Shaping an antibody interface on Cas2

The surface this antibody covers is a loop running into a helix, with an exposed tyrosine, a pair of arginines and several acidic side chains nearby. It belongs to the CRISPR-associated endoribonuclease Cas2 from the Terrabacteria group.

Target sequence: MRTLLFFDLPTYTLEDRKNYRKFVKLIKTNGFYMLQESVYCRMSIDQQMADTVANRLKASVPPDGNIMLLNVTEKQFSSMQILLGESKTDVLTSDERVVFL

Starting antibody Fv: VH: QVQLPESGPRLVKPSETLSLTCSVSGESIDNEDLIYTWIRQHPGKGLEWIGNISDFGSRSYSPSLKTRLTISIDTSKNQFYLRLNSATAADTAVYYCARDLGVDDSPDDPNNDRYVWGQGTTVTVSS VL: DIVMTQSPLSLPVTPGEPASISCRSSQSLLSKKGKEFLDWYLQKPGQSPQLLIYLASKRASGVPDRFSGSGSGTYFTLKISRVEAEDVGVYYCMQPMGRPGTFGQGTKVEIK

A model of the two together, with the target as the first chain:
Amino acid sequence: MRTLLFFDLPTYTLEDRKNYRKFVKLIKTNGFYMLQESVYCRMSIDQQMADTVANRLKASVPPDGNIMLLNVTEKQFSSMQILLGESKTDVLTSDERVVFL
Amino acid sequence: QVQLPESGPRLVKPSETLSLTCSVSGESIDNEDLIYTWIRQHPGKGLEWIGNISDFGSRSYSPSLKTRLTISIDTSKNQFYLRLNSATAADTAVYYCARDLGVDDSPDDPNNDRYVWGQGTTVTVSS
Amino acid sequence: DIVMTQSPLSLPVTPGEPASISCRSSQSLLSKKGKEFLDWYLQKPGQSPQLLIYLASKRASGVPDRFSGSGSGTYFTLKISRVEAEDVGVYYCMQPMGRPGTFGQGTKVEIK
């Protein structure tokens, strides 16, 4: 199971930038890695683990912006089409590949 | 005290890549409170925001330039860069780099020196 | 994109008299924290732009108190209480809230 995380957070004030840093640190600490700018991904063993992480994130969301989660199966994730560009992720598994042309 | 000189070729041929460097002095660009921005100004025209980059992971590009545009940062050289592919005469402009120290919206603390601009460098795209 | 529309685009002035420039945004610039995300810049002839006003009404360091900003939501005003010769140049409003940030067209202030 994969969890996709999408966010758009403000960066105008010093507090906004602090909240941005805290959120990125929080998601990286919880096993998310970057697919592309503001798009992160996490592998979970089962739905219970995915729900536990989602609840942890909900408790610490910044006060402003947009944050979305989407759970997909491994089959759905591996079938992702890359129409343009190449992934800017730190790839941690040899079996997963996202390529932007 | 903080200075942001722009540098790069003043003449670029059509279809080639426009490449500029912003060299930051008087502060480190390895700073989580700062955003670095490119802005340009066409001859006799107003200011156009191009894009920005930060050390804390944010990056944003003008939609009209996004397909040709790369902004990057090198903290070891204290520099950030503009790369604009497939240059045309429409890219002829004065290019500015700028540094944004984020607003402190506390009612008791006025924000001084929030924006620092470079002097600008003129780039001409012509045969 | 948030469209920023300035008026007037050209403003001839007499030194010692007041001047006023308006800026309208296509969307509200009011944050959830009640701050108005609008900046004003001055570009003097042959110079880089310099920040005059931020958060709609706060003067940047070193900006004379004859400059003032006001407004909220989608309509903002920059005022110069008594124009001086050194105030000539092009004035821009700018919103940093949206992606992308956007500038107004500019208002050229010049001495009659």

All structures and outcomes here are computed, and none has been checked by experiment. Numbering is sequential along each chain. Antibody residues are marked heavy or light, and the rest belong to Cas2. Each mutant is compared with the template, the best design so far. Its changes arrive together, so explanations are inferences.

1. Problem: What do heavy S58→E, light K32→S and light G98→L do? Solution: Predicted binding is improved, and this mutant becomes the template. In CDR-L1, light S32 trades lysine's salt bridge with D64 for hydrogen bonds to D64 and the P63 backbone, perhaps because a short side chain lets the loops approach. Heavy E58 only grazes Y20, where serine rested, and light 98 still has no lasting contact.

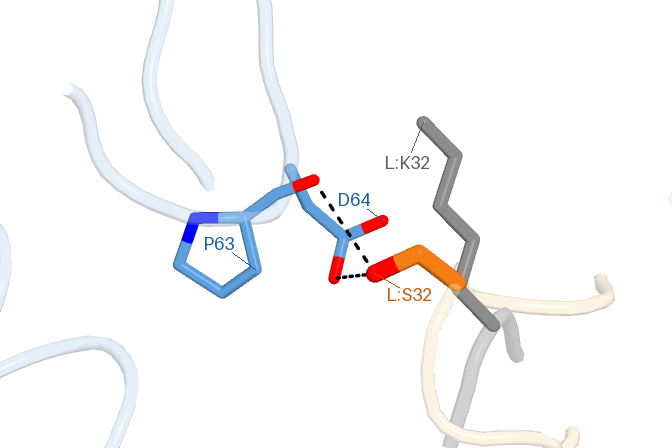
Light K32→S is shown beside P63 and D64, with the old side chain gray, the new one orange and target residues blue. Dashes in these pictures mark polar contacts in a single prediction; the text goes by what most predictions agree on, which may be fewer bonds.

2. Problem: How do heavy L101→Q, light S32→K and light R99→H fare? Solution: They reduce predicted binding. In CDR-L3, light H99 hydrogen-bonds to D8 but gives up arginine's salt bridge there and its bond to the L9 backbone. Mostly neutral histidine may suit this acidic spot less well. Light K32 loses the P63 hydrogen bond, while heavy 101 stays marginal.

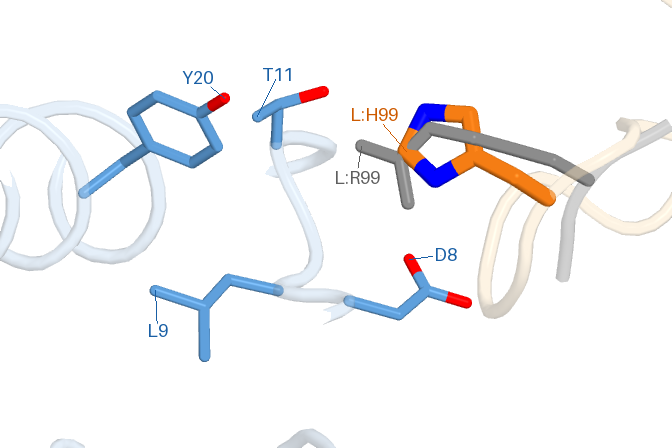
Light R99→H is shown with D8, L9, T11 and Y20.

3. Problem: What about heavy D33→M, heavy F56→W and light D39→W? Solution: Predicted binding is sharply reduced. In the template, heavy D33 pairs with R21, heavy F56 lies against the helix, and light D39 hydrogen-bonds to Y12. Added bulk and lost charge could disrupt these contacts, but the mutant cannot be placed reliably.

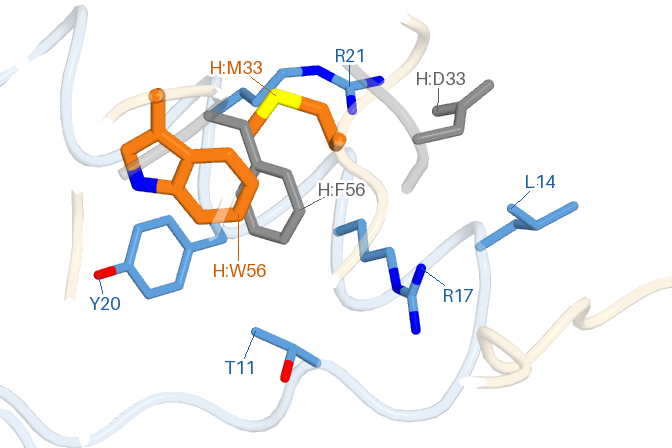
Heavy F56→W and D33→M are overlaid on the template's pose near L14, R17, Y20 and R21.

4. Problem: What follows from heavy I35→L, heavy S60→H and light S32→F? Solution: Predicted binding is greatly reduced. Phenylalanine cannot supply serine's side-chain hydrogen bonds at P63 and D64, and heavy L35 may fit T11 and R17 differently from isoleucine. With no dependable model of this complex, the cause stays open.

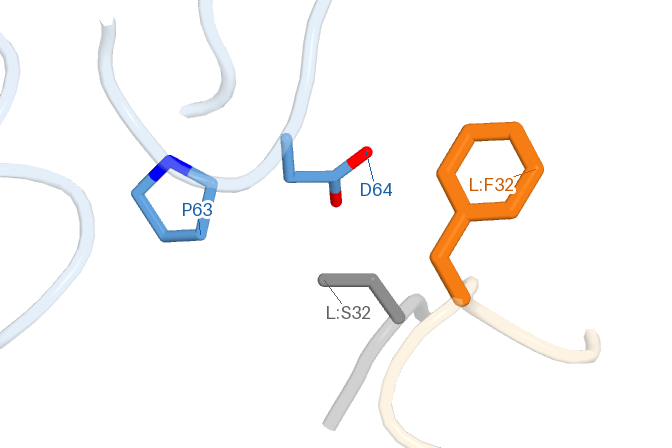
Light S32→F appears beside P63 and D64.

5. Problem: How do heavy R59→T, light F37→Y and light M97→R compare? Solution: Predicted binding is improved, and all three carry forward. In CDR-L1, light Y37 keeps the ring against Y12, reaches T13 and adds a hydrogen bond to D16. Light R97 forms a salt bridge with D64, where methionine had no partner. Both suit an acidic patch, plausibly outweighing heavy 59's looser contact with E37.

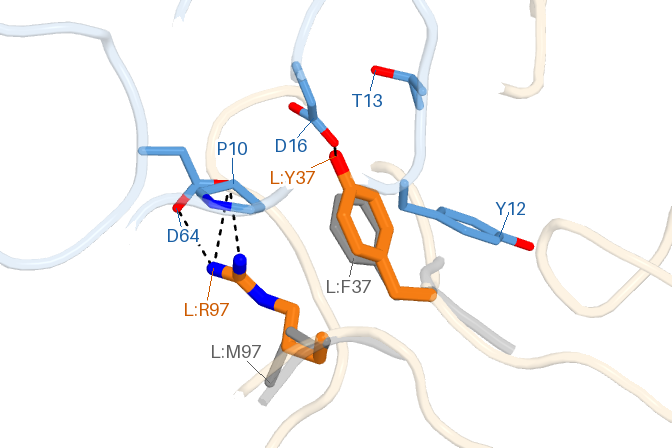
Light F37→Y and M97→R are shown with Y12, T13, D16 and D64.

6. Problem: What happens with heavy D33→Y, heavy D104→T and light R97→Y? Solution: This mutant has reduced predicted binding. Light Y97 touches P10 but replaces the D64 salt bridge with a hydrogen bond, and heavy T104 in CDR-H3 draws away from L14. Either loss could matter. Heavy Y33 keeps aspartate's contacts.

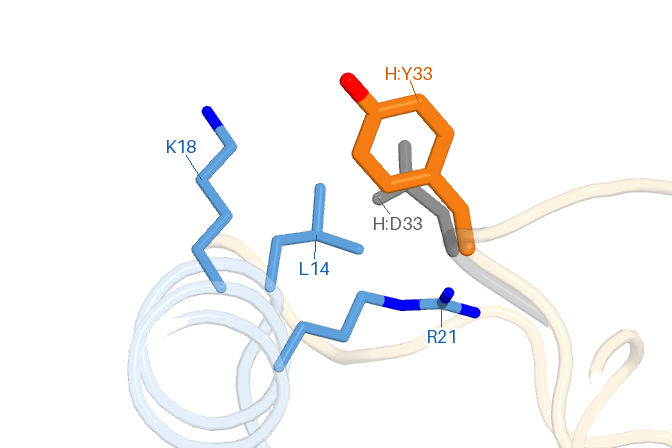
Heavy D33→Y is drawn with L14, K18 and R21.

7. Problem: What comes of heavy D33→A, light S31→W and light Y37→R? Solution: Predicted binding is sharply reduced. The changes remove the light-chain ring that meets Y12, T13 and D16, add bulk near D64 and shorten a side chain touching L14. The mutant's placement is too uncertain to say which matters.

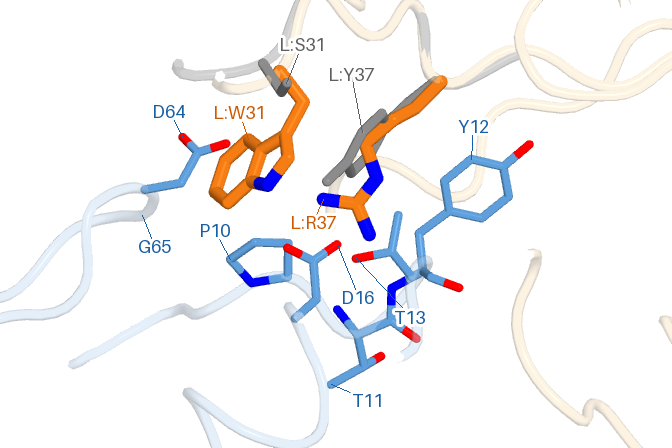
Light Y37→R and S31→W are overlaid on the template's pose near Y12, D16 and D64.

8. Problem: What do heavy I35→F, light P96→L and light P100→R bring? Solution: They improve predicted binding, giving a new template. In CDR-H1, the larger heavy F35 keeps T11 and R17 and extends to Y20. Light R100 takes over the D8 salt bridge from light R99, while light L96 stays against Y12. Replacing two prolines may also let CDR-L3 settle differently.

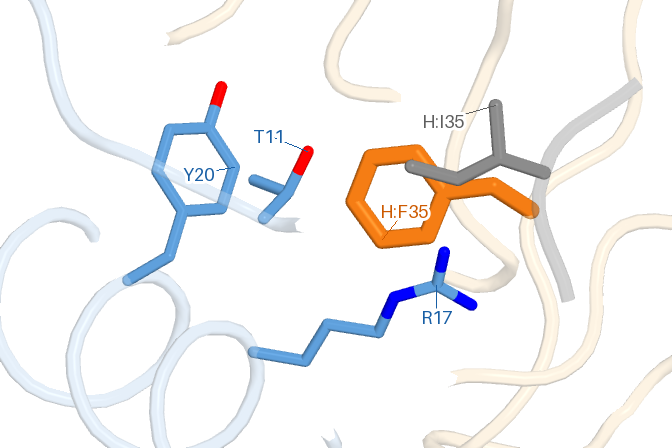
Heavy I35→F is shown among T11, R17 and Y20.

9. Problem: How do heavy D33→E, heavy R114→A and light L98→H fare? Solution: Predicted binding is reduced. Heavy A114 in CDR-H3 loses arginine's packing and hydrogen bond with Y12. Light L98 lies along D8, L9 and P10 in this template, whereas histidine only brushes D8. Heavy E33 also leaves L14, so poorer packing is a likely cause.

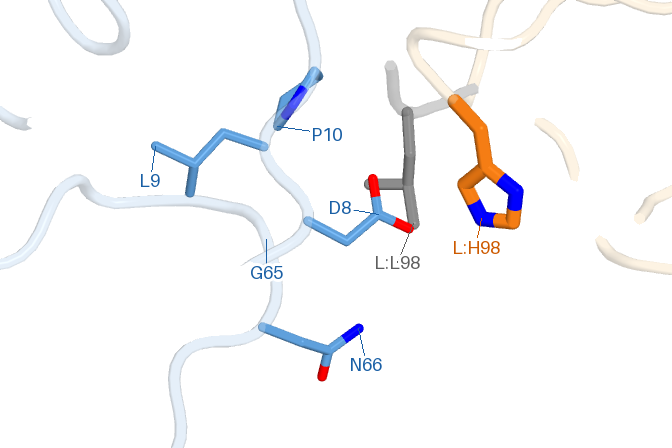
Light L98→H appears with D8, L9 and P10.

10. Problem: What about light Y37→H, Y54→P and L96→A? Solution: The result is reduced predicted binding. Light H37 still meets Y12 but loses T13 and D16, suggesting that it lacks the reach. Light A96 keeps its Y12 contact. Light 54 remains peripheral, although proline could strain the framework there.

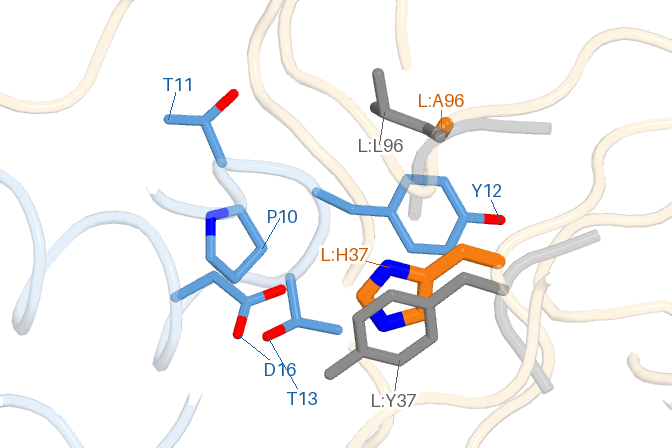
Light Y37→H and L96→A are drawn with Y12, T13 and D16.

11. Problem: What do heavy D33→G, light Y54→V and light L55→E do? Solution: Predicted binding is essentially unchanged, so the template stays. Heavy G33 loses L14 but keeps the backbone hydrogen bond to R17, which seems not to need aspartate. In CDR-L2, light E55 holds Y12 as leucine does, and light 54 still hardly reaches it.

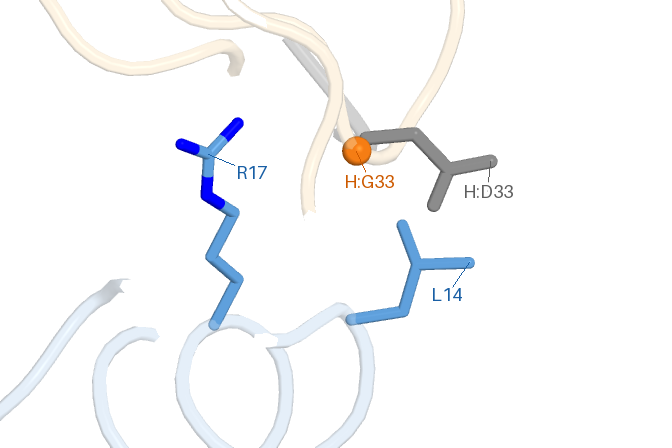
Heavy D33→G is shown beside L14 and R17.

12. Problem: What follows from heavy D104→S, light L55→K and light R99→Y? Solution: They greatly reduce predicted binding. Light R99 links D8, L9 and Y20 through hydrogen bonds, while tyrosine merely rests against D8 and E37. Losing that network may be costly, though light K55 also stops packing against Y12 and heavy S104 retreats from L14.

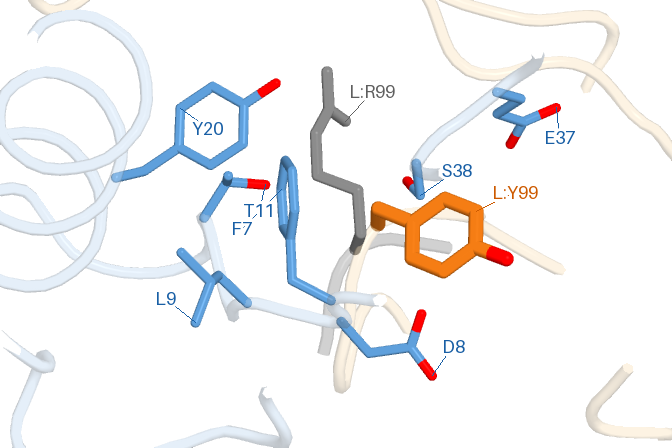
Light R99→Y is shown with D8, L9, Y20 and E37.

13. Problem: How do light Y37→F, Y54→E and L55→I compare? Solution: Predicted binding is about the same, and the template stays. Light F37 loses the D16 hydrogen bond but covers P10, Y12, T13 and D16, so the hydroxyl looks dispensable here. Light I55 keeps only the backbone bond to Y12, and light E54 remains at the edge.

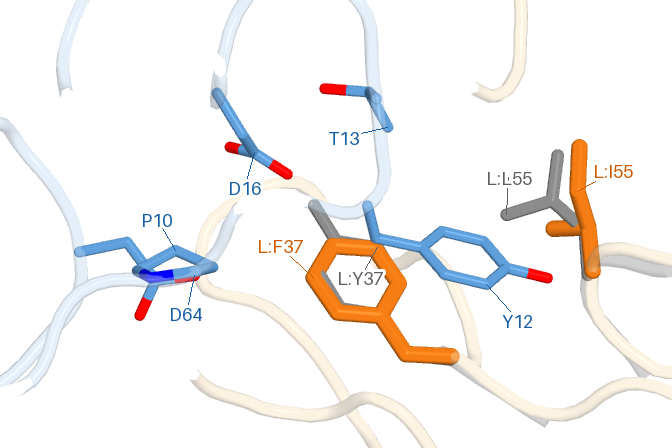
Light Y37→F and L55→I appear with P10, Y12, T13 and D16.

14. Problem: What happens with heavy F35→I, heavy D55→T and light S32→R? Solution: They leave predicted binding roughly unchanged and are not kept. Heavy I35 loses Y20, heavy T55 loses a salt bridge with R21, and light R32 loses the P63 hydrogen bond. Heavy D33 now pairs with R21, which may partly compensate, but the contacts do not fully explain the tie.

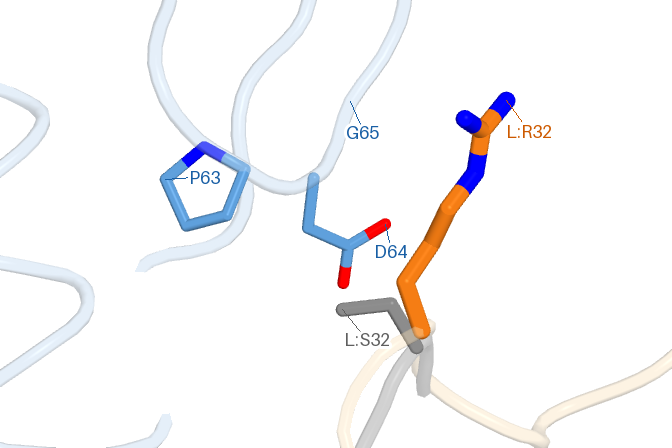
Light S32→R is drawn beside P63, D64 and G65.

15. Problem: What comes of heavy G102→Q, light Y37→Q and light Y54→W? Solution: Predicted binding is sharply reduced. Heavy Q102 presses on T13 and R17, which glycine only skims, while neighbouring heavy V103 loses its backbone bond to Y12, suggesting a displaced CDR-H3. Light Q37 still bonds to D16 but leaves T13, and light W54 adds no real contact.

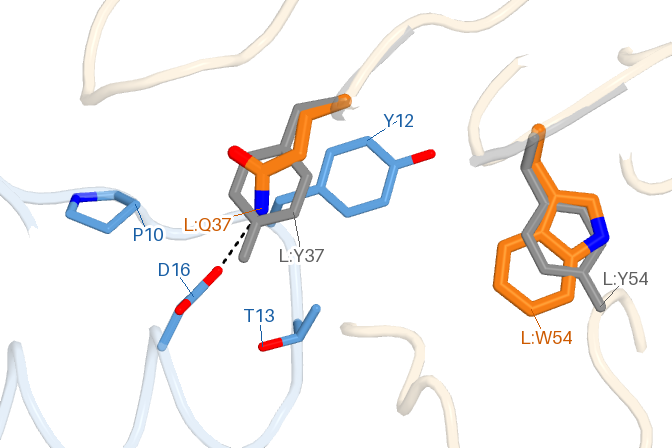
Light Y37→Q and Y54→W are shown with Y12, T13 and D16.

16. Problem: What about light Y37→T, L96→I and L98→S? Solution: This mutant's predicted binding is greatly reduced. Light T37 retains only Y12, and light S98 lets go of D8, L9 and P10. Light I96 still meets Y12, so the two smaller side chains are the likelier cause.

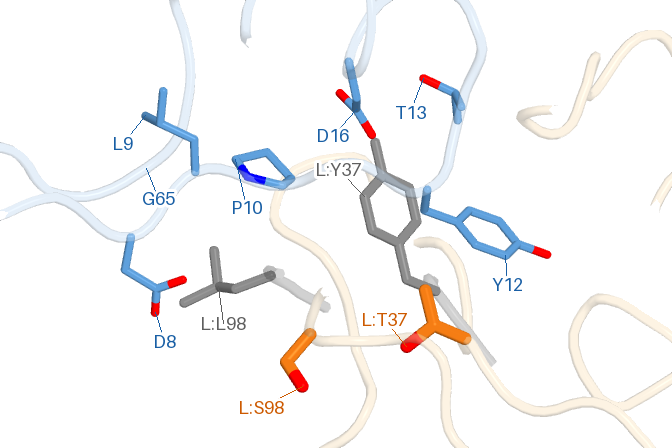
Light Y37→T and L98→S appear with D8, P10, Y12 and D16.

17. Problem: How do heavy E32→N, heavy G102→P and light Y37→R fare? Solution: Predicted binding is effectively unchanged, and the template stays. Light R37 lies against P10 and Y12 and forms salt bridges with D16 and D64, so arginine can fit here despite mutant 7. Heavy P102 settles against T13, L14 and R17. These gains may offset losses such as heavy 32's salt bridge with R21.

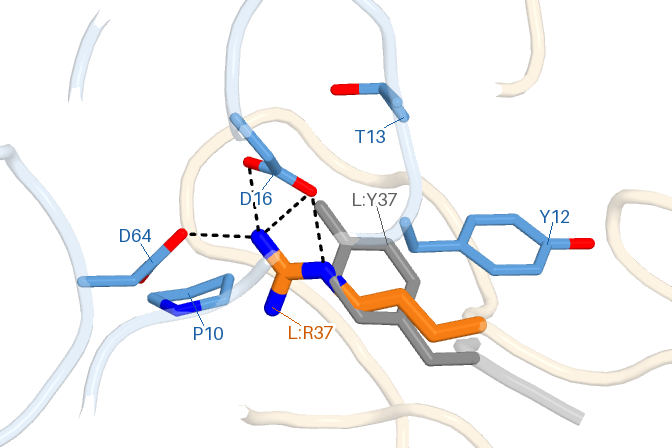
Light Y37→R is shown with P10, Y12, D16 and D64.

18. Problem: What do light S31→I, L55→R and R97→N do? Solution: They reduce predicted binding. Light N97 loses the D64 salt bridge, as tyrosine does in mutant 6. New D64 contacts from light I31 and light K35 apparently fail to compensate, while light R55 preserves leucine's contacts with Y12.

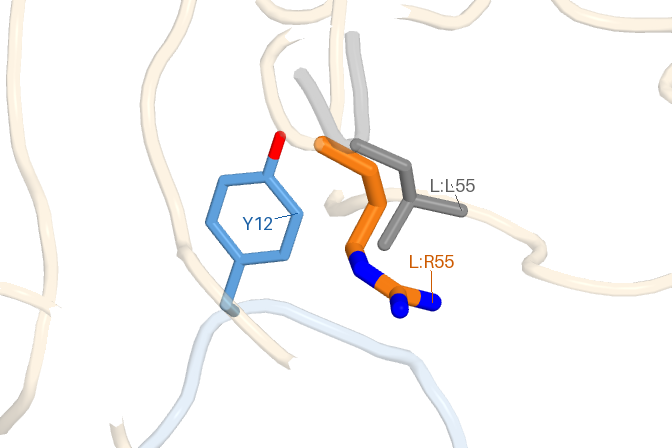
Light L55→R is drawn beside Y12.

The best design is mutant 8, with predicted binding greatly improved over the start and a confidently modelled interface. It carries heavy I35→F, S58→E and R59→T, plus light K32→S, F37→Y, P96→L, M97→R, G98→L and P100→R.

Final sequence: VH: QVQLPESGPRLVKPSETLSLTCSVSGESIDNEDLFYTWIRQHPGKGLEWIGNISDFGETSYSPSLKTRLTISIDTSKNQFYLRLNSATAADTAVYYCARDLGVDDSPDDPNNDRYVWGQGTTVTVSS VL: DIVMTQSPLSLPVTPGEPASISCRSSQSLLSSKGKEYLDWYLQKPGQSPQLLIYLASKRASGVPDRFSGSGSGTYFTLKISRVEAEDVGVYYCMQLRLRRGTFGQGTKVEIK

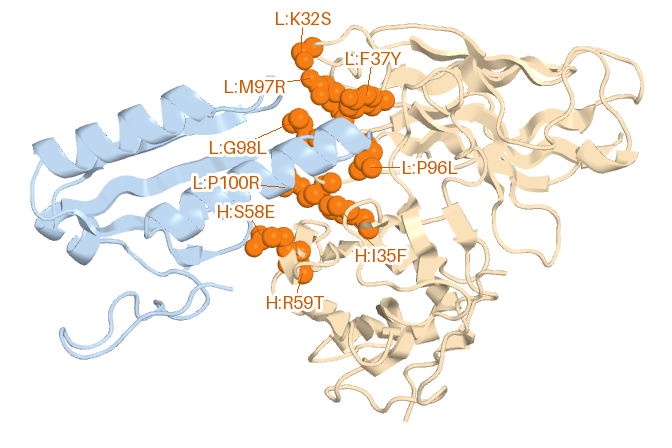
The final complex shows Cas2 in pale blue and the antibody in pale orange, with side chains that differ from the start as orange spheres.

What does this target want? The predictions favor enclosing Y12 with heavy V103 and R114 and light Y37, D39, L55 and L96. Light 37 seems to need reach and packing surface: tyrosine, phenylalanine and, in one setting, arginine serve, while histidine, glutamine and threonine appear only alongside reduced predicted binding.

They also favor matching charges, with light R97 at D64, light R100 at D8, heavy D100 at R17 and an acidic heavy-chain residue near R21. Light R99 supplies hydrogen bonds, light L98 adds nonpolar packing, and heavy F35 and F56 cover the helix, though isoleucine is tolerated at heavy 35. Serine suits light 32, with arginine tolerated, and light 54 and 55 accept some variety.

The predictions argue against removing the arginines at light 97, light 99 or heavy 114, shrinking light 37 or 98, or disturbing heavy V103's backbone bonds. New bulky aromatics at light 31, 32 or 39 also look risky, although none of these changes is tested alone.